# Substitutions in a minibinder against a pyridoxamine 5'-phosphate oxidase domain protein

The target was a pyridoxamine 5'-phosphate oxidase N-terminal domain-containing protein from Actinomycetes, and the binder was a 70-residue minibinder. All structures were computed, and effects on binding were estimated from those models rather than measured.

Target sequence: MARLTDEVRRLFDDKNFAVLSTVEPDGAPHSTVVWVKRDEDDLLFALPRSRRKTANLYRDPRVSVAIFDPAGPYESVQVQGVAALQDDPDGTLIDELSHEYTGGPYPGFAGPNPEWVIARVTVEKVFSPWPA

Starting design: GLTPKARAALDEMEEKAKDPAKLNDMDLSDFKLTIEELDQIEAVLKEKAAKGDNNAKILPFVVWAMRQSQ

A model of the two together, with the target as the first chain:
């Protein structure tokens, strides 16, 4: 379990886009653009249950997250960790993230939906341009 | 010169970058671009950024991520 420094926390707090990479059945990476919420030293993602990434995480919880700040001096950070999945049928996380990133509700949000899952990533390694 | 596949990928990336909700959940592993095609897209994005196209700033990171997923 790794502690996030203030510089890394800022990247995850500033409504930057991240890339979530999961492990396919053949071992290859599968990557998507994601919104992210930081909760202390954990990272939270709102994922539809039906997506490849979500199926991958149920099978193999290993995850890599990369984040880039296009407004800053092109700093990027990668973290590695493991995900625990929890149902979120009320869509609380996707609704919160949508308001933070877009200013409004998630497109097509229509109340409780068993499609929504929260992936909570416990960070194990951090690769950053700054000293630890 | 972008190939038709690279042009289509760049067009999709630029369209989705206009809207944070469309960029969220974008699958990066299914584009099937060669390293050469990714290099050409990155060069186009760098040229646009040099001309002040700030709406495209996230896209070099997206290309970097596609490269890691190929």

The starting design met the target with a loop and its third helix. In the loop, binder P20, A21 and N24 gathered around target W35, while binder L23 rested on target F17 and V33. The backbone of binder D25, M26 and L28 then hydrogen-bonded to a target strand at V33 and S31. Binder D27 hydrogen-bonded to target H30, and salt bridges joined binder D25 to target R51 and K53 and binder D30 to target R52.

In helix 3, binder F61, W64 and A65 covered a nonpolar patch formed by target V19, A66, I67 and F68. Near the end of that helix, binder S69 hydrogen-bonded to target S31. Every substitution below was made in the binder, beginning with this design as the running best.

Variant 1. N24→Q with S69→M was predicted to strengthen binding. The longer glutamine stayed against target W35 but traded a hydrogen bond to its backbone for one to target Y106. Methionine gave up serine's hydrogen bond and lay against target P29 and S31. Either the amide's reach or the added nonpolar contact may have helped, and both substitutions entered the running best.

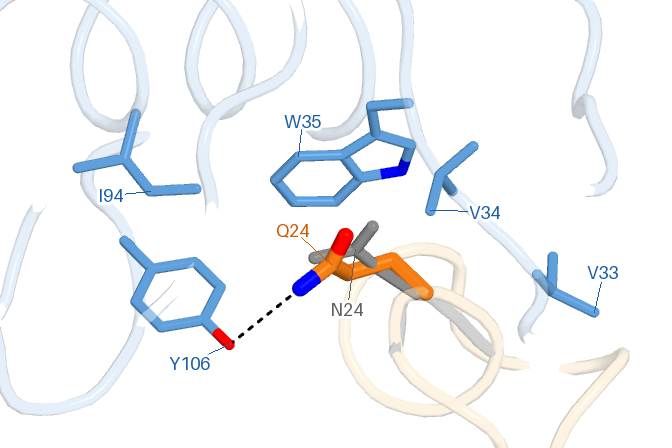
N24→Q, with the old side chain in gray, the new one in orange, and target residues including W35 and Y106 in blue. Only one of the repeated predictions is pictured each time, with dashes for its possible hydrogen bonds; some don't hold up in repeat predictions, and the text doesn't count them.

Variant 2. S29→Y and I58→L together were predicted to be deleterious. In the loop, tyrosine leaned on target H30, which serine had only grazed. In helix 3, leucine met target F17, whereas isoleucine had met target F68. Binder Q24 also switched its hydrogen bond from target Y106 back to the W35 backbone. Neither substitution could be blamed alone.

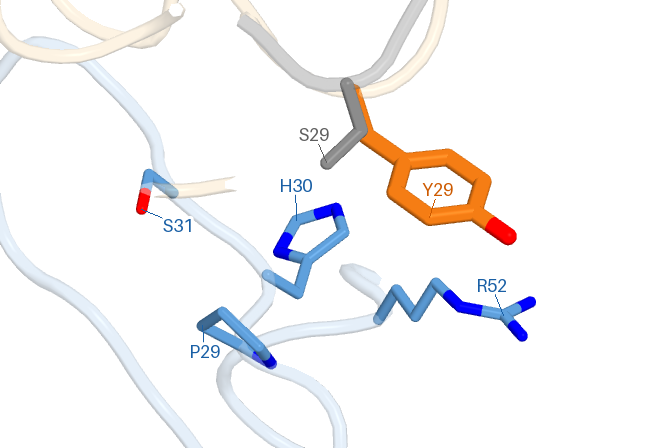
S29→Y beside target P29, H30, S31 and R52.

Variant 3. Combining A21→R with F61→W was predicted to weaken binding. Arginine kept alanine's contacts with target W35 and P107 and added T102. Tryptophan reached target F17 but lost A66 and I67, suggesting that the larger ring sat less well in the nonpolar patch, although arginine may have shared the cost.

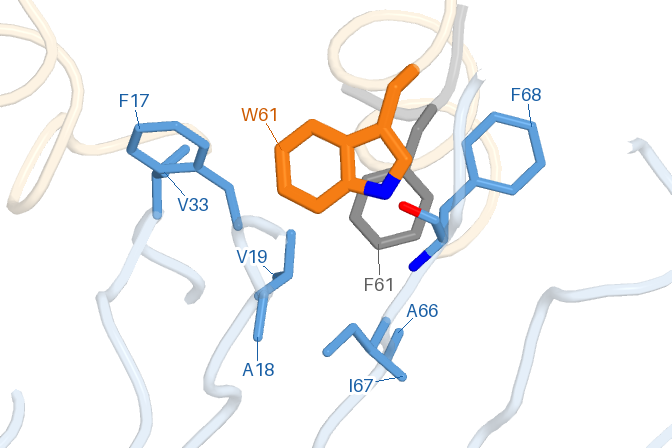
F61→W among target F17, V19, A66, I67 and F68.

Variant 4. P20→V with I58→F was predicted to be damaging. Valine touched target F17, W35, Y101 and T102, but proline's backbone hydrogen bond to W35 disappeared. Binder position 58 moved from target F68 to F17 and V33, and binder Q24 again exchanged target Y106 for the W35 backbone. Broader nonpolar contact apparently did not make up for the altered hydrogen bonding.

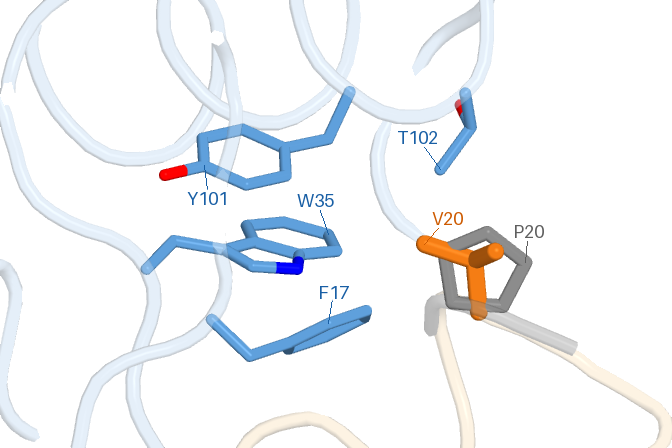
P20→V near target F17, W35, Y101 and T102.

Variant 5. On its own, S29→N was predicted to be beneficial. Serine had made only glancing contact from this loop position. Asparagine hydrogen-bonded to the backbone of target P29 and S31 and rested against H30. Its amide is longer than a hydroxyl and can both donate and accept hydrogen bonds, which probably suited the exposed strand. Binder N29 joined the running best.

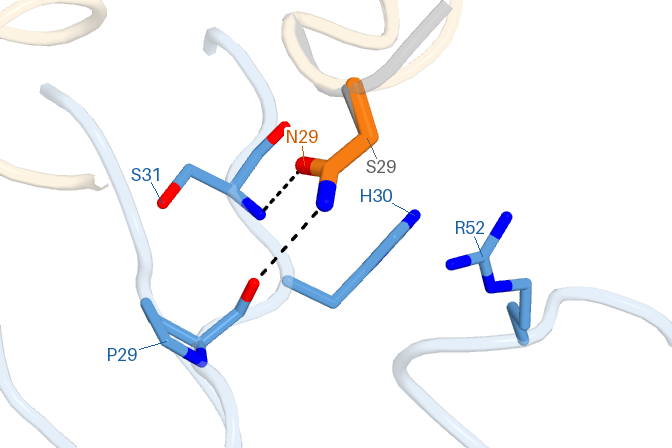
S29→N with target P29, H30, S31 and R52.

Variant 6. M26→I with L28→K was predicted to weaken binding greatly. Both original residues had paired with the backbone of the target strand, with binder M26 also touching target V33 and binder L28 touching target V19 and S31. The variant could not be placed reliably, so its contacts were unknown. A charge beside nonpolar target V19, or branching close to the paired backbone, might have been responsible.

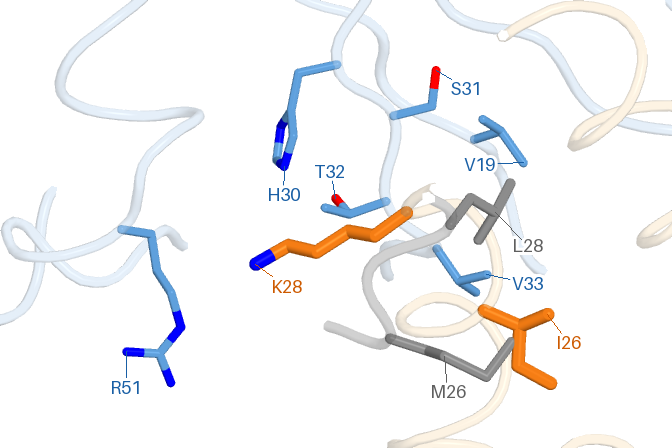
L28→K and M26→I laid onto the earlier design's pose, near target V19, S31 and V33.

Variant 7. The pair P60→L and Q70→H was predicted to be advantageous. Proline had touched target P73, but neither leucine nor the terminal histidine contacted the target consistently. Instead, binder K57 and I58 gained contact with target P70, and binder P20 with target F17. Proline lacks the backbone NH used in helical hydrogen bonds, so removing it may have helped helix 3 settle, though that was not tested alone. Both substitutions were carried forward.

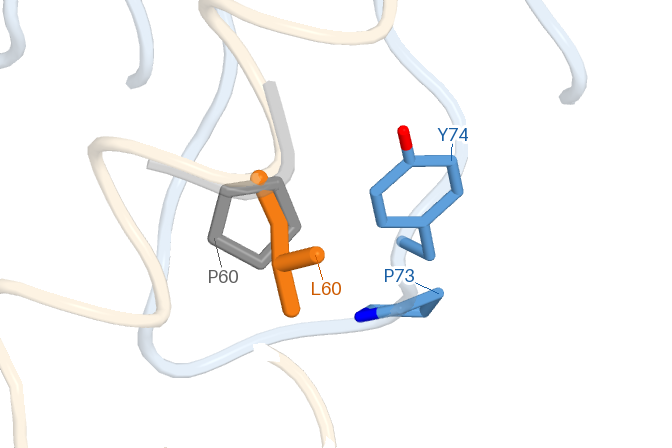
P60→L beside target P73 and Y74.

Variant 8. Weaker binding was predicted for L23→S with L60→K. Serine still touched target F17, as leucine had, but binder P20 lost its hydrogen bond to target W35, and binder A21 and L28 lost contact with target W35 and T32, respectively. Binder position 60 had no lasting contact before or after, which made the loop substitution the likelier cause.

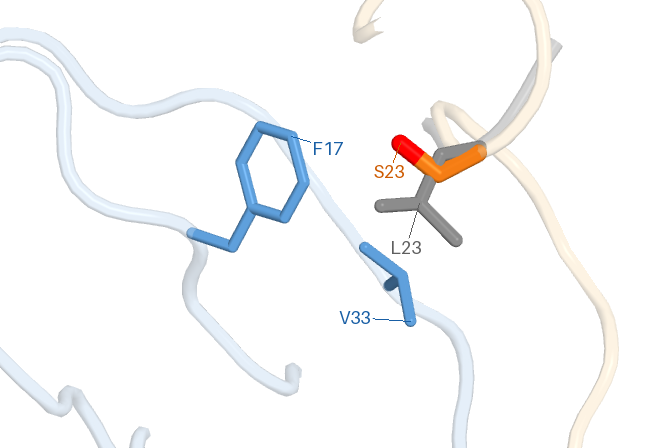
L23→S next to target F17 and V33.

Variant 9. D25→W with N29→Y was predicted to be severely damaging. The pair removed the carboxylate that bridged to target R51 and K53, along with the amide that bonded to the backbone of target P29 and S31. No dependable model of the complex emerged. Bulky aromatic rings were plausibly poor replacements for these compact polar groups.

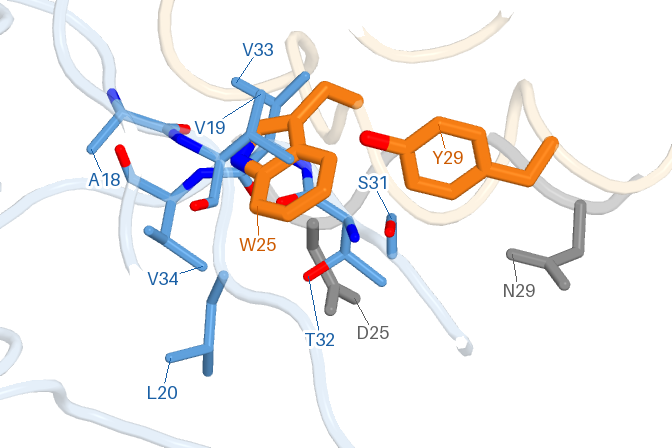
D25→W and N29→Y superimposed on the earlier design's pose, with target V19, S31, T32 and V33.

Variant 10. L28→R plus F61→W was predicted to be strongly deleterious. Leucine had lain along target S31 and T32, and phenylalanine had covered the nonpolar patch, but the variant's placement was too uncertain to read new contacts. As in variant 6, a positive charge at binder position 28 accompanied a large loss, although each time a second substitution was present.

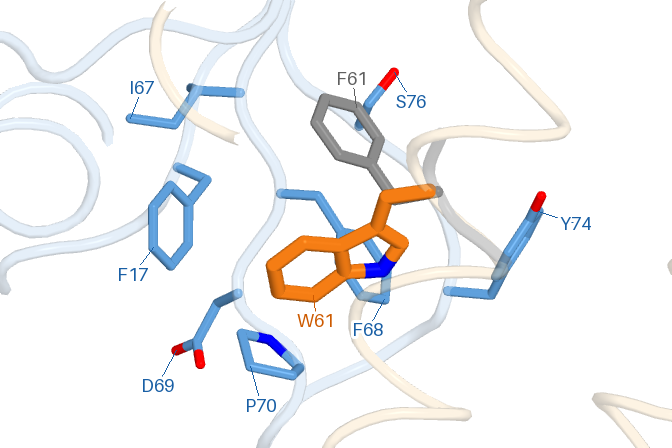
F61→W laid onto the earlier design's pose, near target F17, I67, F68 and P70.

Variant 11. Much weaker binding was predicted for D25→A with D27→G. Binder position 25 lost its salt bridges to target R51 and K53 and its backbone pairing with target V33. Glycine lost aspartate's hydrogen bond to target H30 and only skimmed the strand. The acidic side chains may have held the loop in register, and glycine's flexibility could have loosened it further.

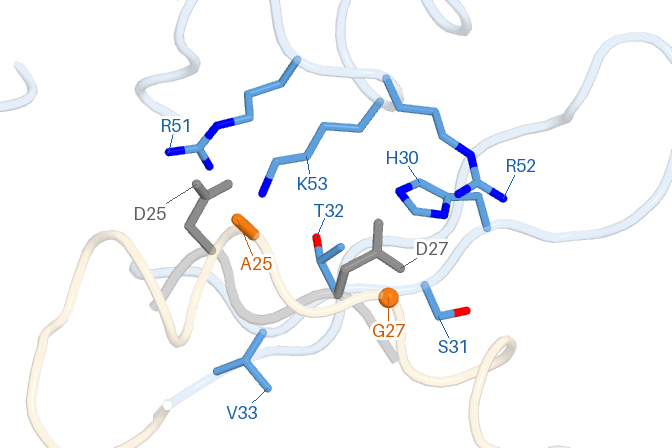
D25→A and D27→G alongside target H30, V33, R51 and K53.

Variant 12. Together, N29→K and M69→F were predicted to weaken binding sharply. Lysine lost asparagine's hydrogen bonds and its contact with target H30, and scarcely reached target S31. Phenylalanine kept methionine's contact with target P29 and added S31. The lost hydrogen bonds offered the simpler explanation, perhaps compounded by repulsion from nearby target R52, but a cost from the ring could not be excluded.

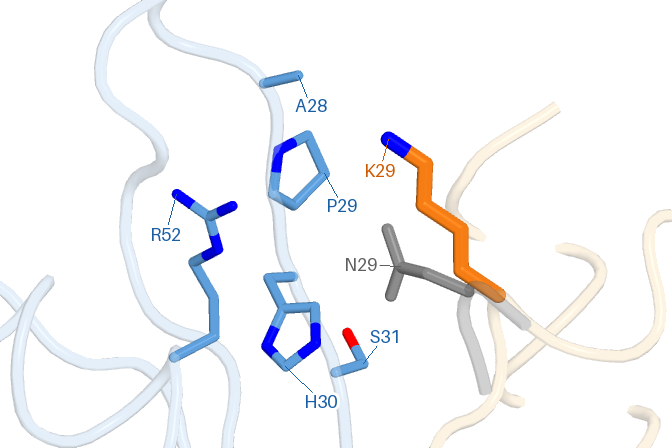
N29→K near target P29, H30, S31 and R52.

Variant 13. L23→S alone was predicted to be deleterious. Leucine had rested on target F17, whereas serine merely brushed F17 and V33. As in variant 8, binder A21 lost target W35 and binder L28 lost target T32. The repetition suggested that leucine's nonpolar bulk also positioned the loop on either side.

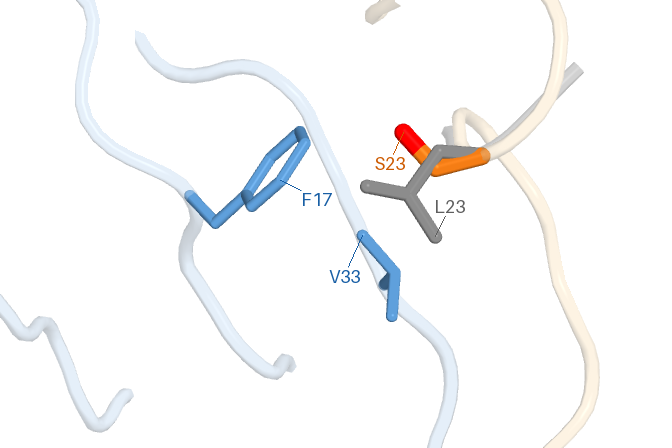
L23→S with target F17 and V33.

Variant 14. K57→S was predicted to be neutral. In helix 3, lysine had lain against target P70, and the shorter serine only grazed target F68 and P70. Neither that contact nor the positive charge seemed to contribute much. The running best kept its lysine.

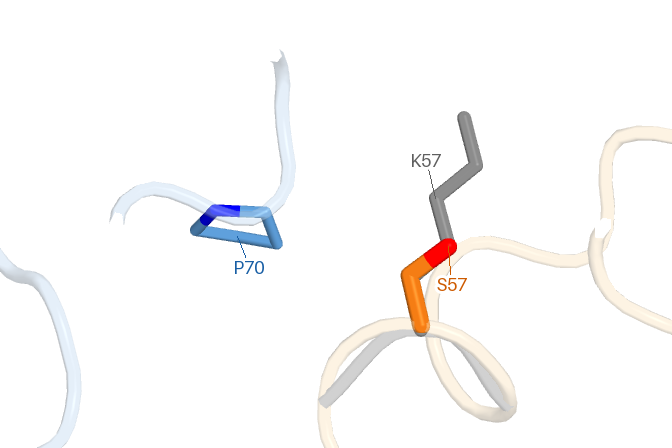
K57→S beside target P70.

Variant 15. The single substitution F61→V was predicted to weaken binding. Phenylalanine had spanned target A18, V19, A66, I67 and F68, while valine reached only F68. A new hydrogen bond from binder K57 to the backbone of target P70 did not compensate. Being nonpolar was apparently insufficient here without the size to cover the patch.

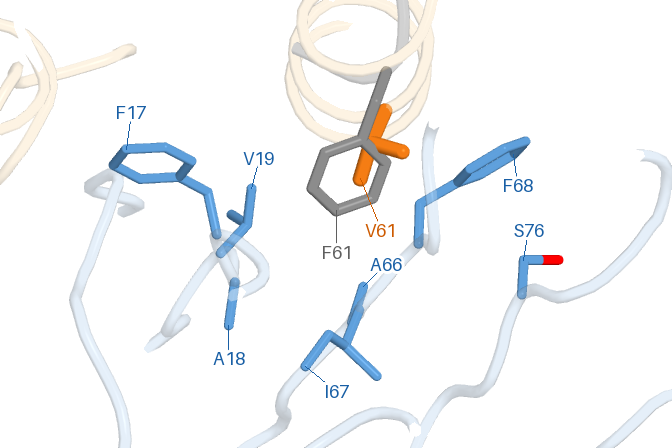
F61→V among target A18, V19, A66, I67 and F68.

Variant 16. D25→V with K57→M was predicted to be damaging. Valine made a backbone hydrogen bond to target R51 but lost aspartate's salt bridges and its pairing with target V33. Methionine preserved lysine's contact with target P70. Since binder position 57 had already tolerated serine, the missing aspartate was the more probable cause.

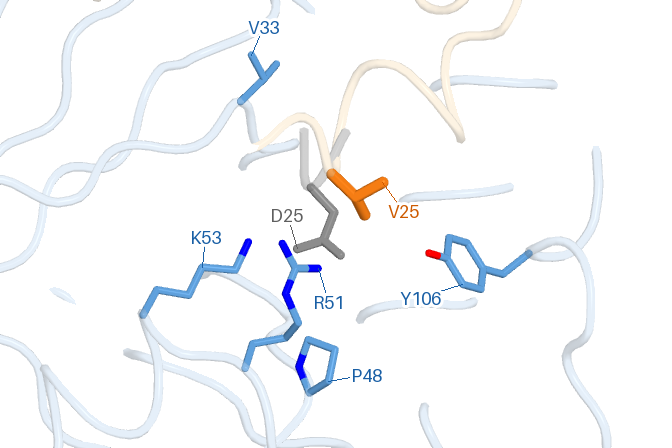
D25→V near target V33, R51 and K53.

Variant 17. K18→Q was predicted to leave binding essentially unchanged. This position in helix 1 made no consistent contact with the target as either residue, so removing its charge presumably disturbed little. The substitution was not retained.

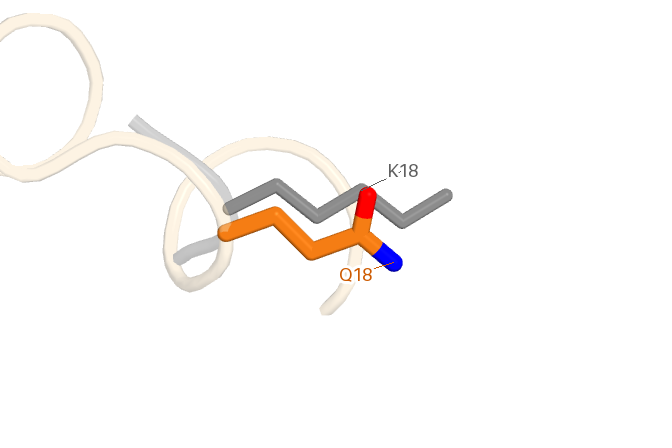
K18→Q, with no target residue close enough to be drawn.

Variant 18. L23→D combined with I58→V was predicted to be highly deleterious. Both original side chains had touched target F17, and isoleucine had also touched target P70. The variant yielded no trustworthy arrangement on the target. A carboxylate against an aromatic face is generally unfavorable, which would fit the cost of serine at binder position 23, but the smaller valine may also have contributed.

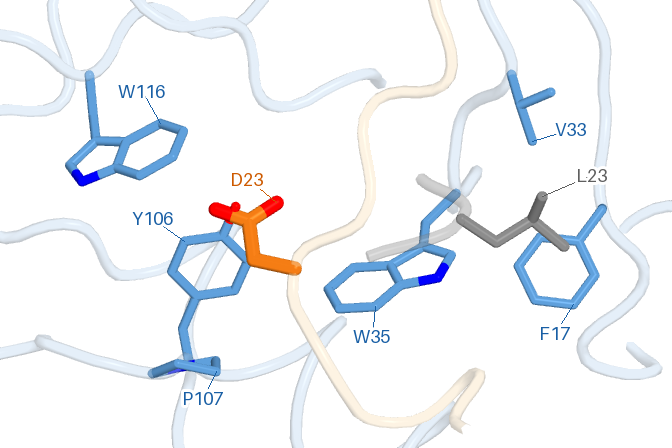
L23→D overlaid on the earlier design's pose, with target F17, V33 and W35.

Variant 19. L60→E with M69→Q was predicted to be tolerated, with little change in binding. Glutamate, like leucine, formed no lasting target contact. Glutamine kept methionine's contact with target P29 and added a hydrogen bond to target S31. Both positions therefore seemed able to accept polar side chains, and the running best stayed as it was.

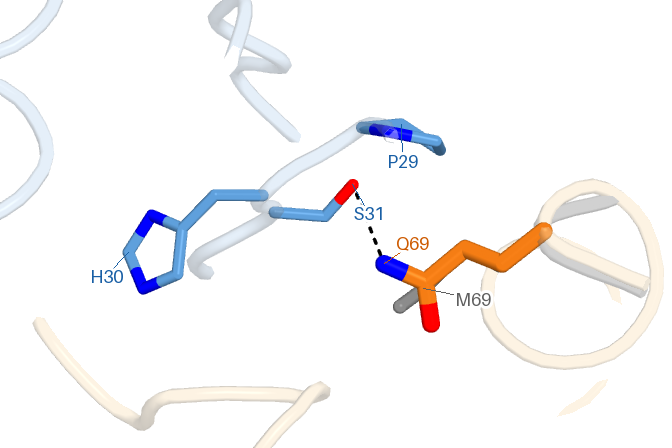
M69→Q beside target P29, H30 and S31.

The best design overall was variant 7, which carried N24→Q, S29→N, P60→L, S69→M and Q70→H. It was predicted to bind far more strongly than the starting design, and its interface was modelled with confidence.

Final design: GLTPKARAALDEMEEKAKDPAKLQDMDLNDFKLTIEELDQIEAVLKEKAAKGDNNAKILLFVVWAMRQMH

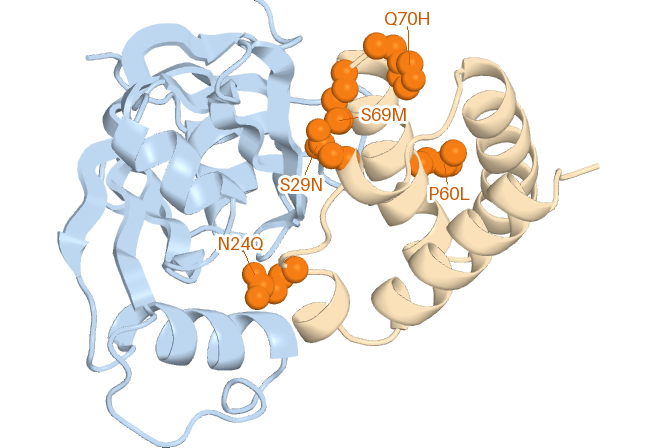
The whole final complex, with the target in pale blue, the binder in pale orange, and side chains that differ from the start as orange spheres.

Against this target, the predictions favored a binder loop whose backbone paired with target S31 and V33, supported by compact polar side chains. These were aspartate at binder position 25 for target R51 and K53, aspartate at 27 for target H30, and asparagine at 29 for the backbone of target P29 and S31. The asparagine was the only gain traced to a single substitution. Binder P20 and Q24 completed the favored loop with hydrogen bonds to target W35 and Y106, respectively.

The predictions also favored nonpolar side chains of suitable size: leucine at binder position 23 against target F17, leucine at 28 along the strand, and phenylalanine at 61 across the patch around target V19 and A66. Helix 3 appeared to do better without proline at 60, and either methionine or glutamine at 69 could reach target P29, though both lessons came from paired substitutions. Binder positions 18 and 57 offered room for change.

The clearest things to avoid were a small polar residue at binder position 23 and a small side chain at 61, each predicted to weaken binding by itself. Paired substitutions also argued against removing the aspartates at 25 and 27, placing a negative charge at 23 or a positive one at 28, using tyrosine or lysine at 29, and enlarging 61 to tryptophan.